Researcher: How does a nanobody grip a surface where oily aromatic rings sit right beside acidic side chains? That is the problem at this site on dihydroneopterin aldolase from Actinomycetes.

The target sequence is MTDSISLRSLKVRGNHGWFDFERVEGQEFVIDAVLEMDLALAAATDDLADTFSYIDLGEKLQEIVAGEPVKLIETLAERLVAACLSDQRVSAATITVHKPQAQLPFQFEDVAVTIRREQQPQQSA

The starting nanobody is QVQLVESGGGLVQPGGSLRLSCAASGFTFDDLVMGWYRQAPGKQRELVARFASDGSTKYADSVKGRFTISGDNAKNTVYLQMNSLKPEDTAVYYCNALLFKIGRRLEMFEYWGQGTQVTVSS

Co-folded model of the target and the binder:
């Protein structure tokens, strides 16, 4: 029911992981981001100034994934969703962090976490 | 105690060869994933070669075609055949092992060896 902007399958190398070898070696993470927001103004005006920049979003998410390592992909997902919500036009954001190269003792195609957070009313940060 | 023991390091001339081995002992496990990492003075530790948990192999670009990882899972031992050695291969080489224990729940552990020095110098 809510309008959204999606950035799907953003592939970024990062050094997140529980094991030391993961922090040493790094691996490719895959990010899905879905940002809920009202798109009616941009659609009505057909004006770039009224739209959300998914280019800026993509760069910001890349910077976080390529940046300071964390141990859990839940923690990474929380950082990514917080970045999405830094723009007050975003009413809610959903982040999925995929870790397809995880070293596990079974066959699988992917392992991922998905979190959704709603925008907080603006108050002291 | 759980131990990884590297051996086979030493001094070698450029173009030479060495074979490293790393034996894991002191534990029982359902699956074992092993690999080699190295650290040159003043640099961060980096991947050299390892098995992935699916049995495939992974190599650093700098060693592809020159180094070969192989293993003997029955002996919990991994080998690194290093051919066409270059001065930039000089480093302490570390063995790494992931130990998976499968029971009512999966338990995962990581171990590092003490390192073995490889020096490539004319």
């Amino acid at each position: 029911m809510t309008d959204s902007i999606s950035l799907r399958s953003l592939k970024v190398r990062g050094n997140h992981g529980w094991f030391d070898f993961e922090r040493v070696e790094g691996q490719e993470f895959v990010i899905d981001a879905v940002l809920e927001m009202d798109l009616a103004l941009a659609a009505a005006t057909d004006d770039l100034a009224d739209t959300f920049s998914y280019i800026d979003l993509g760069e910001k998410l890349q910077e976080i994934v390529a940046g300071e390592p964390v141990k859990l992909i839940e923690t990474l997902a929380e950082r990514l969703v917080a970045a999405c919500l830094s723009d007050q036009r975003v009413s809610a954001a959903t982040i999925t962090v995929h870790k397809p190269q995880a070293q596990l003792p079974f066959q699988f195609e992917d392992v991922a976490v998905t979190i959704r957070r709603e925008q907080q009313p603006q108050q002291s940060a | 105690q759980v131990q990884l023991v590297e051996s086979g390091g030493g001094l070698v001339q450029p173009g030479g060869s060495l074979r490293l081995s790393c034996a894991a002992s002191g534990f029982t496990f359902d699956d074992l994933v092993m690999g080699w990492y190295r650290q040159a003075p003043g640099k961060q530790r980096e991947l050299v070669a390892r098995f992935a948990s699916d049995g495939s192999t992974k190599y650093a670009d700098s060693v592809k075609g020159r180094f070969t990882i192989s293993g003997d899972n029955a002996k919990n031992t991994v080998y690194l055949q290093m051919n066409s050695l270059k001065p930039e291969d000089t480093a302490v080489y570390y063995c790494n092992a992931l130990l998976f224990k499968i029971g009512r729940r999966l338990e995962m552990f990581e171990y590092w060896g003490q390192g073995t020095q490889v020096t490539v110098s004319s």

Modeller: It has to cover the rings while accommodating the charges. The target presents D20, F21, V24 and E25 in helices, and W18, F19, Q103, L104 and P105 in loops. Numbering is sequential along each chain, with no antibody scheme, and every change is to the binder. All structures and effects on binding here are computed, not measured.

Researcher: The first round is V33I/F109Y. V33, in CDR1, grazes target Q103, and F109, in CDR3, grazes target F19. Is the variant a tighter or looser binder than the start?

Modeller: Tighter, by prediction, so both changes are carried forward. The new side chains remain peripheral. Binder F100 gains contact with target F19, while binder K58 and W112 lose some packing. The contacts don't clearly explain the gain.

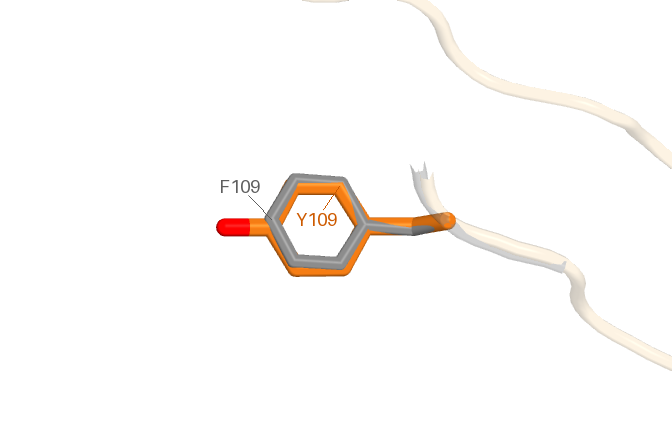
F109Y, with no target residue near enough to draw; close-ups show old side chains in gray, new ones in orange and target residues in blue. In every panel, a dashed line is a polar contact in that particular model; some don't hold up in repeat predictions, and the text doesn't count them.

Researcher: L98, in CDR3, rests against target F19 and F21. Does L98D improve, impair or maintain binding?

Modeller: It likely impairs it severely, and no reliable complex is predicted. Burying a carboxylate against two phenyl rings probably strips away its water without offering a polar partner.

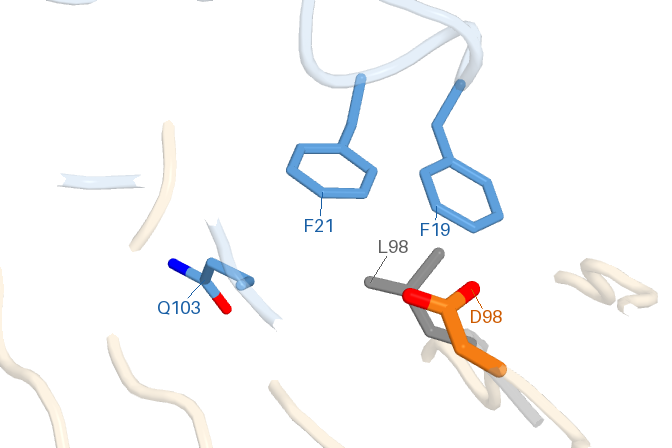
L98D beside target F19, F21 and Q103.

Researcher: Take A52Q/S53Y/K58Y/E110H. In CDR2, A52 brushes target Q103, S53 hydrogen-bonds with target Q103 and L104, and K58 pairs with target E25. In CDR3, E110 bonds to the backbone of target D20 and F21. Better, worse or a tie?

Modeller: Far worse in the prediction, with no dependable pose. Several polar anchors are replaced together, so no single change can be blamed.

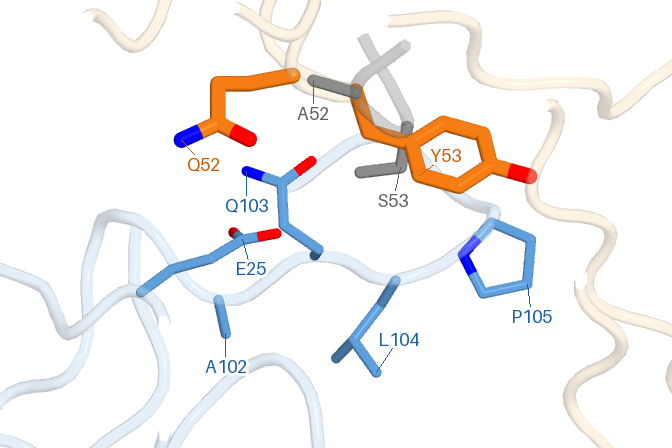
S53Y and A52Q with target E25, A102, Q103, L104 and P105.

Researcher: What happens to affinity with A52Q/K58R/L98M/E110G? The old residues meet target Q103, E25, the two phenylalanines and the D20–F21 backbone, respectively.

Modeller: Predicted affinity falls sharply. Q52 stays marginal, R58 keeps the salt bridge and M98 still covers both rings, but G110 only skims target F19. Losing the glutamate's hydrogen bonds is a plausible cause, though it isn't isolated.

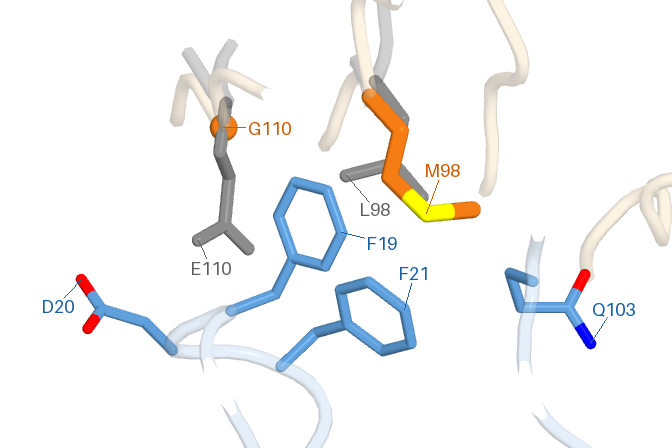
L98M and E110G with target F19, D20, F21 and Q103.

Researcher: In F51D/N96K/L98D/L106W, binder F51 and N96 lightly touch target Q103 and F21, L98 lies on the phenylalanines, and L106 lies on target P105. Tighter or looser?

Modeller: Much looser, as modelled, with no credible placement. L98D has that effect alone, so this says little about the other three.

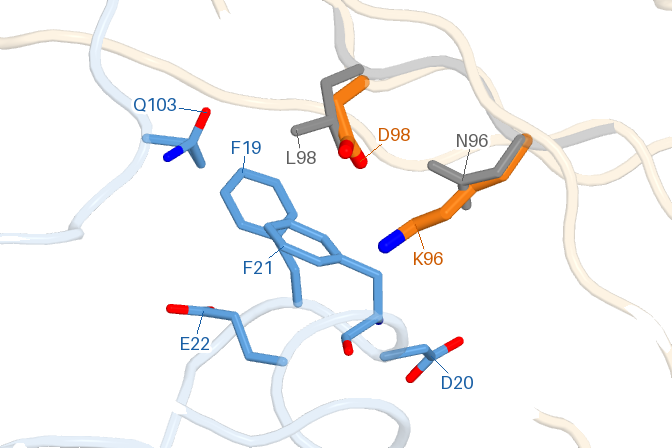
L98D and N96K, overlaid on the earlier pose, with target F19, D20, F21, E22 and Q103.

Researcher: A52 hardly reaches target Q103. Relative to the best design so far, how tightly does A52S bind?

Modeller: Predicted affinity matches, and the change isn't kept. Serine is just as marginal. Binder W112 regains packing on target F21 but loses its bond to D20, and two CDR2 contacts lapse. The rearrangements may roughly cancel.

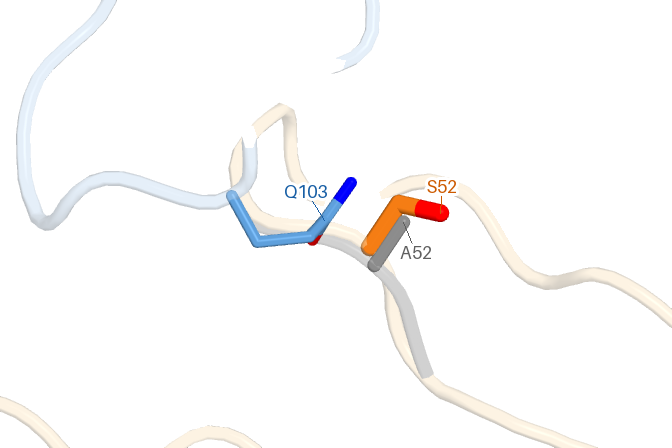
A52S near target Q103.

Researcher: What is your estimate for S53D/E110Y? S53 bonds with target Q103 and L104, and E110 with the backbone of target D20 and F21.

Modeller: Binding is likely to be badly impaired, and the complex is no longer placed with confidence. Tyrosine probably cannot reproduce the carboxylate's backbone bonds, although D53 may contribute too.

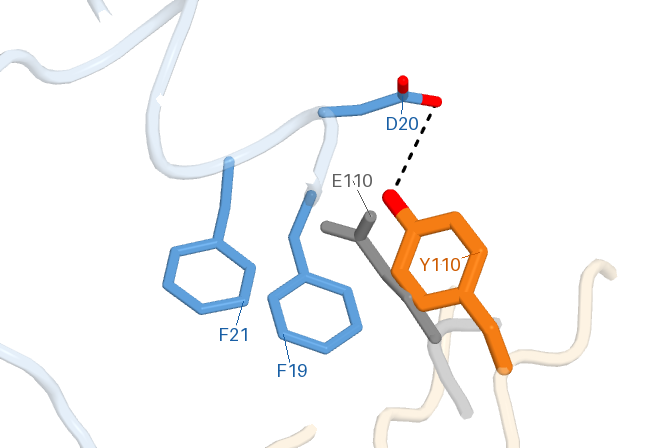
E110Y with target F19, D20 and F21.

Researcher: How would you tag D31G/R50W/S53G/Y109F? D31 lies against target P105, R50 forms a salt bridge with target E25, S53 holds target Q103 and L104, and Y109 skims target F19.

Modeller: Far worse, computationally, with no trustworthy pose. Tryptophan removes a charge partner for E25, and two glycines may loosen the loops, but these effects can't be separated.

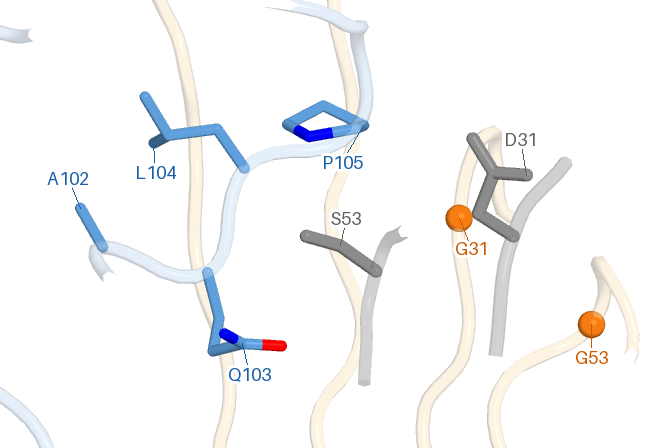
S53G and D31G, overlaid on the earlier pose, with target A102, Q103, L104 and P105.

Researcher: What does L98A do to affinity, given that the leucine sits against target F19 and F21?

Modeller: Predicted affinity rises, making this the best design so far. Alanine still touches both rings. Binder I33 now packs against target Q103, R50 against F21 and M108 against W18, though binder S53 slips from Q103. A smaller nonpolar side chain may let its neighbours settle closer.

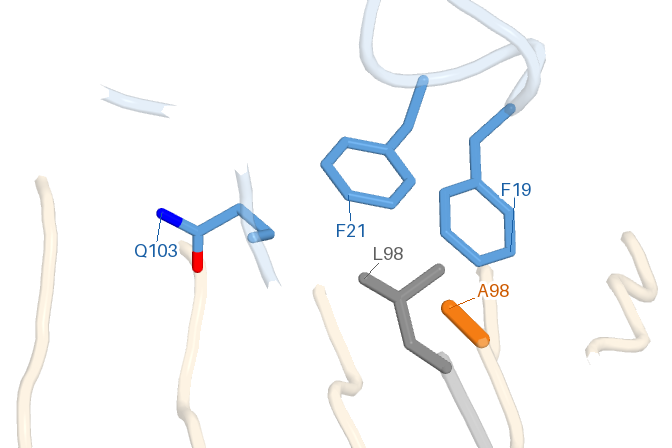
L98A beside target F19, F21 and Q103.

Researcher: S56, in CDR2, has no lasting contact with the target. Tighter or looser after S56T?

Modeller: Neither, really, according to the prediction, so serine stays. Threonine makes no lasting contact either, so its extra methyl presumably has nothing to act on.

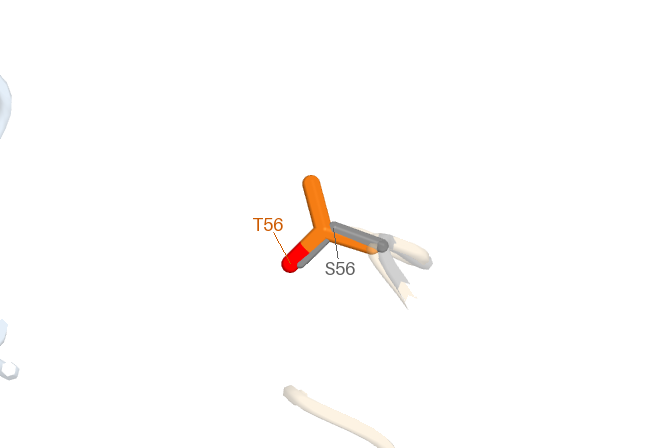
S56T, with no target residue near enough to draw.

Researcher: Consider R50L/A98V/F100L/Y109W. R50 pairs with target E25 and bonds to Q103, A98 meets both target phenylalanines, F100 in CDR3 spans target F19 and P105, and Y109 grazes F19. How does it compare with the best design so far?

Modeller: It is predicted to be far looser, and no convincing pose emerges. Losing the salt bridge, losing the ring at 100 and adding bulk at 98 are all possible causes.

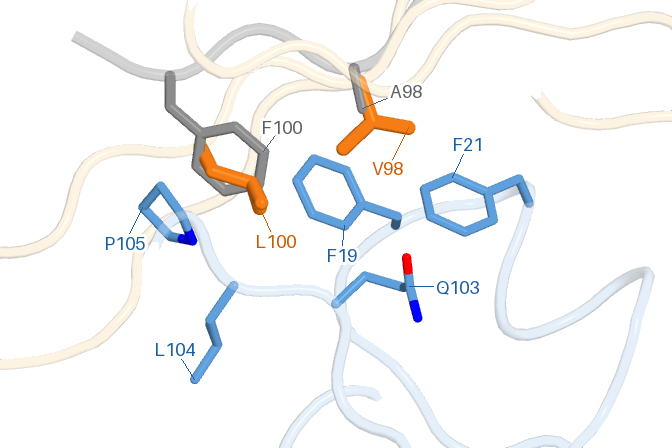
F100L and A98V, overlaid on the earlier pose, with target F19, F21, Q103, L104 and P105.

Researcher: Does D31N/N96Q/F100N/Y109P improve, impair or maintain binding? D31 sits on target P105 and F100 on target F19 and P105, while N96 and Y109 brush target F21 and F19.

Modeller: It likely impairs it greatly. Q96 gains packing on F21 and P109 stays peripheral, but N31 nearly leaves P105, N100 loses F19, and binder W112 loses its bond to target D20. Reduced nonpolar cover may matter, as may proline's constraint on CDR3.

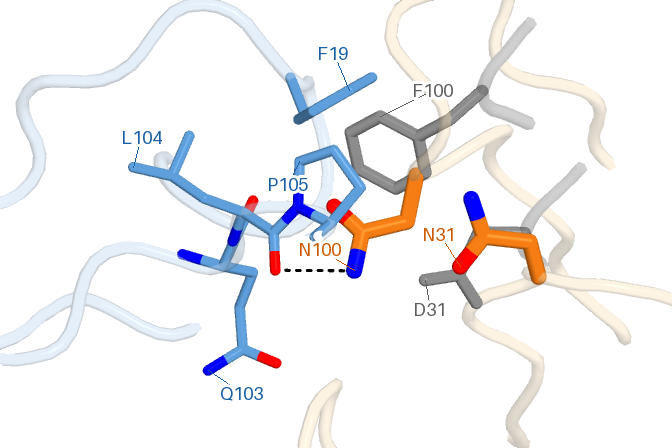
F100N and D31N with target F19, Q103, L104 and P105.

Researcher: Better, worse or a tie for I33V/N96P/F100I/I102T? I33 leans on target Q103, N96 grazes target F21, F100 covers target F19 and P105, and binder I102 has no steady partner.

Modeller: Much worse in the model, with the placement uncertain. Isoleucine lacks a flat aromatic face, and proline could distort the base of CDR3. Neither is tested alone.

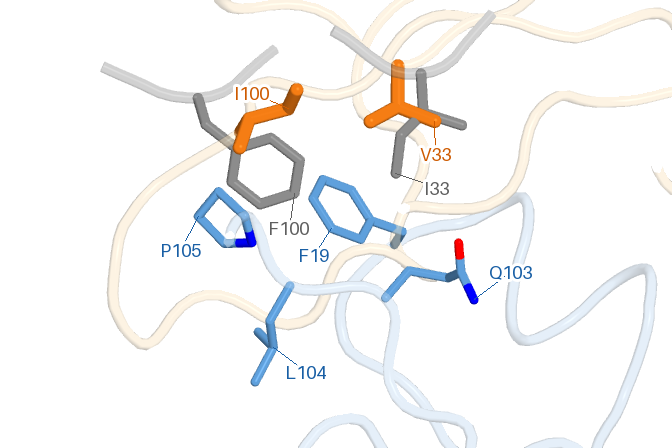
F100I and I33V, overlaid on the earlier pose, with target F19, Q103, L104 and P105.

Researcher: What happens with N96T/A98G/L106I/E110Q? N96 and L106 just reach target F21 and P105, A98 touches both target phenylalanines, and E110 bonds to the target's D20–F21 backbone.

Modeller: Computed affinity drops steeply. I106 packs against P105, but T96 loses contact and G98 only skims F19. Q110 bonds to D20 yet loses the F21 backbone. Either that bond or alanine's methyl could be the important loss.

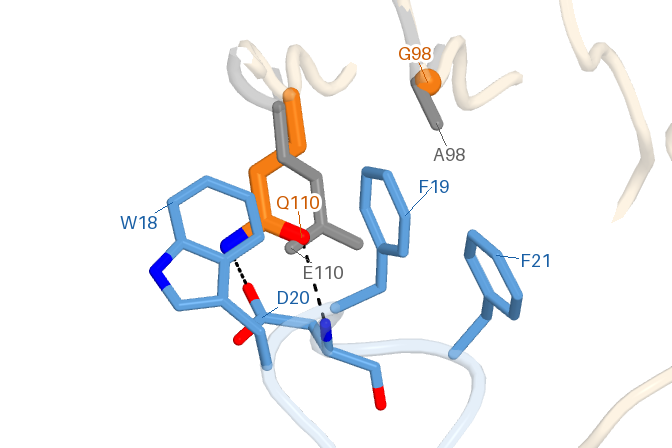
E110Q and A98G with target W18, F19, D20 and F21.

Researcher: Tighter or looser after D31Y/A52S/S53V/F100Y? D31 rests on target P105, A52 and S53 now have no steady contacts, and F100 covers target F19 and P105.

Modeller: Tighter, by prediction, and all four are carried forward. Y31 keeps P105, and S52 brushes target Q103. V53 packs against target Q103 and L104 and makes a backbone hydrogen bond with Q103. Y100 retains the ring contacts and adds a bond to Q103's backbone, while binder R50 gives up its bond to Q103. A fuller grip on this loop probably helps, but no single change earns the credit.

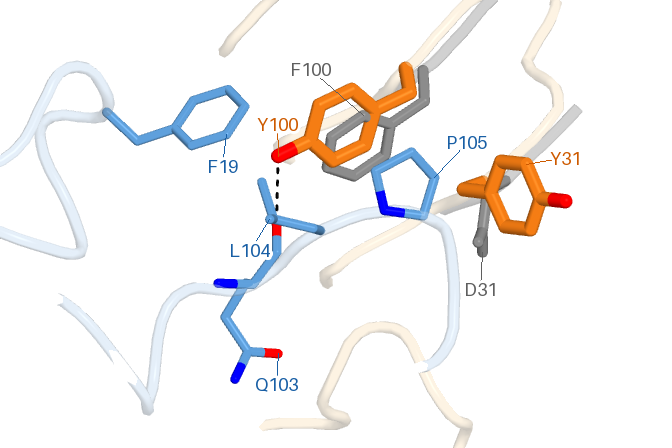
F100Y and D31Y with target F19, Q103, L104 and P105.

Researcher: S52 only brushes target Q103. Is S52N tighter or looser than the best design so far?

Modeller: Neither; predicted affinity is about equal, and serine stays. Asparagine packs against Q103, but the added contact seems to bring no net benefit.

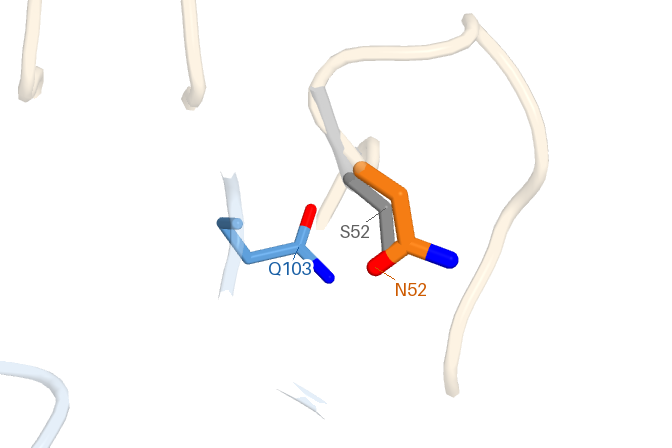
S52N near target Q103.

Researcher: Y100 lies against target F19, Q103 and P105 and bonds to the Q103 backbone. Your estimate for Y100E?

Modeller: It likely impairs binding heavily. Glutamate retains only a faint touch on P105, and binder R45 loses target V24. A flexible, charged side chain is presumably a poor substitute for a ring on this largely nonpolar patch.

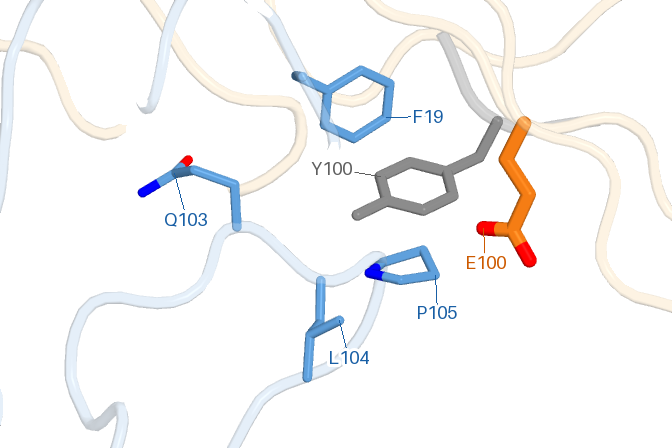
Y100E with target F19, Q103, L104 and P105.

Researcher: E110 packs against target F19 and D20 and bonds to the D20–F21 backbone, while lying close to D20's like charge. Which tag does E110L get?

Modeller: Far worse, as predicted, with no reliable pose. Leucine removes the repulsion but cannot accept hydrogen bonds. This single change suggests that the backbone bonds outweigh the charge penalty, consistent with the other replacements here.

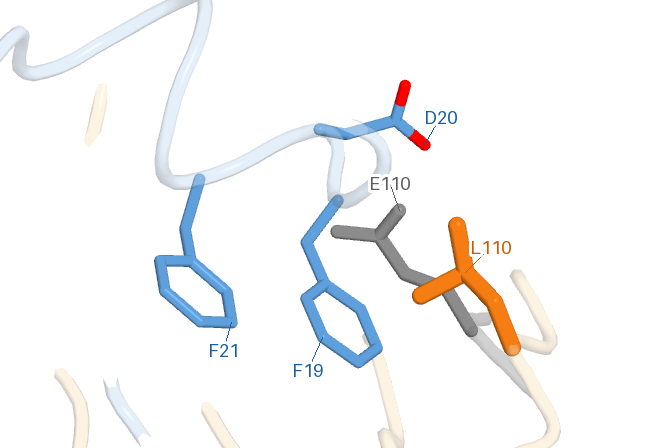
E110L with target F19, D20 and F21.

Researcher: Which design is best overall?

Modeller: The one carrying D31Y/V33I/A52S/S53V/L98A/F100Y/F109Y. It is predicted to bind far better than the start, with a confidently modelled interface.

Its sequence is QVQLVESGGGLVQPGGSLRLSCAASGFTFDYLIMGWYRQAPGKQRELVARFSVDGSTKYADSVKGRFTISGDNAKNTVYLQMNSLKPEDTAVYYCNAALYKIGRRLEMYEYWGQGTQVTVSS

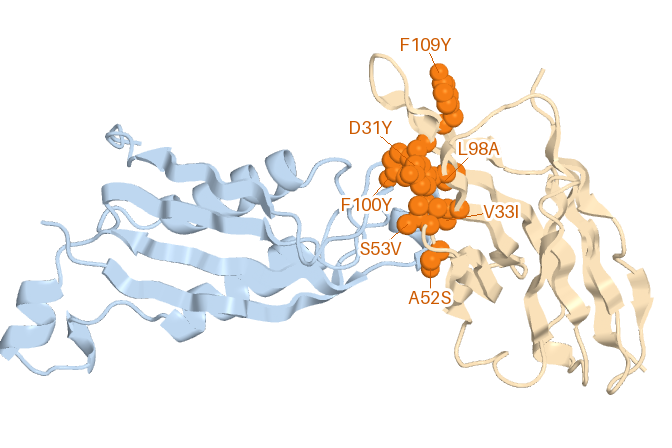
The whole final complex, with the target pale blue, the binder pale orange and side chains that differ from the start as orange spheres.

Researcher: So what does this target want from a binder?

Modeller: The predictions favor a small nonpolar residue at binder position 98 against target F19 and F21, an aromatic ring at 100 across target F19 and P105, and glutamate at 110 to bond with the target's D20–F21 backbone. Single changes support those three preferences.

With less direct evidence, they favor positive charges at binder 50 and 58 for target E25, and Y31, I33 and V53 along the target's Q103–P105 loop. Binder Y37, R45, L47, M108 and W112 complete the interface but are never varied. Positions 52 and 56 tolerate the modest polar substitutions tried.

The predictions argue against acids at 98 or 100, and against replacing E110 merely because a like charge sits nearby.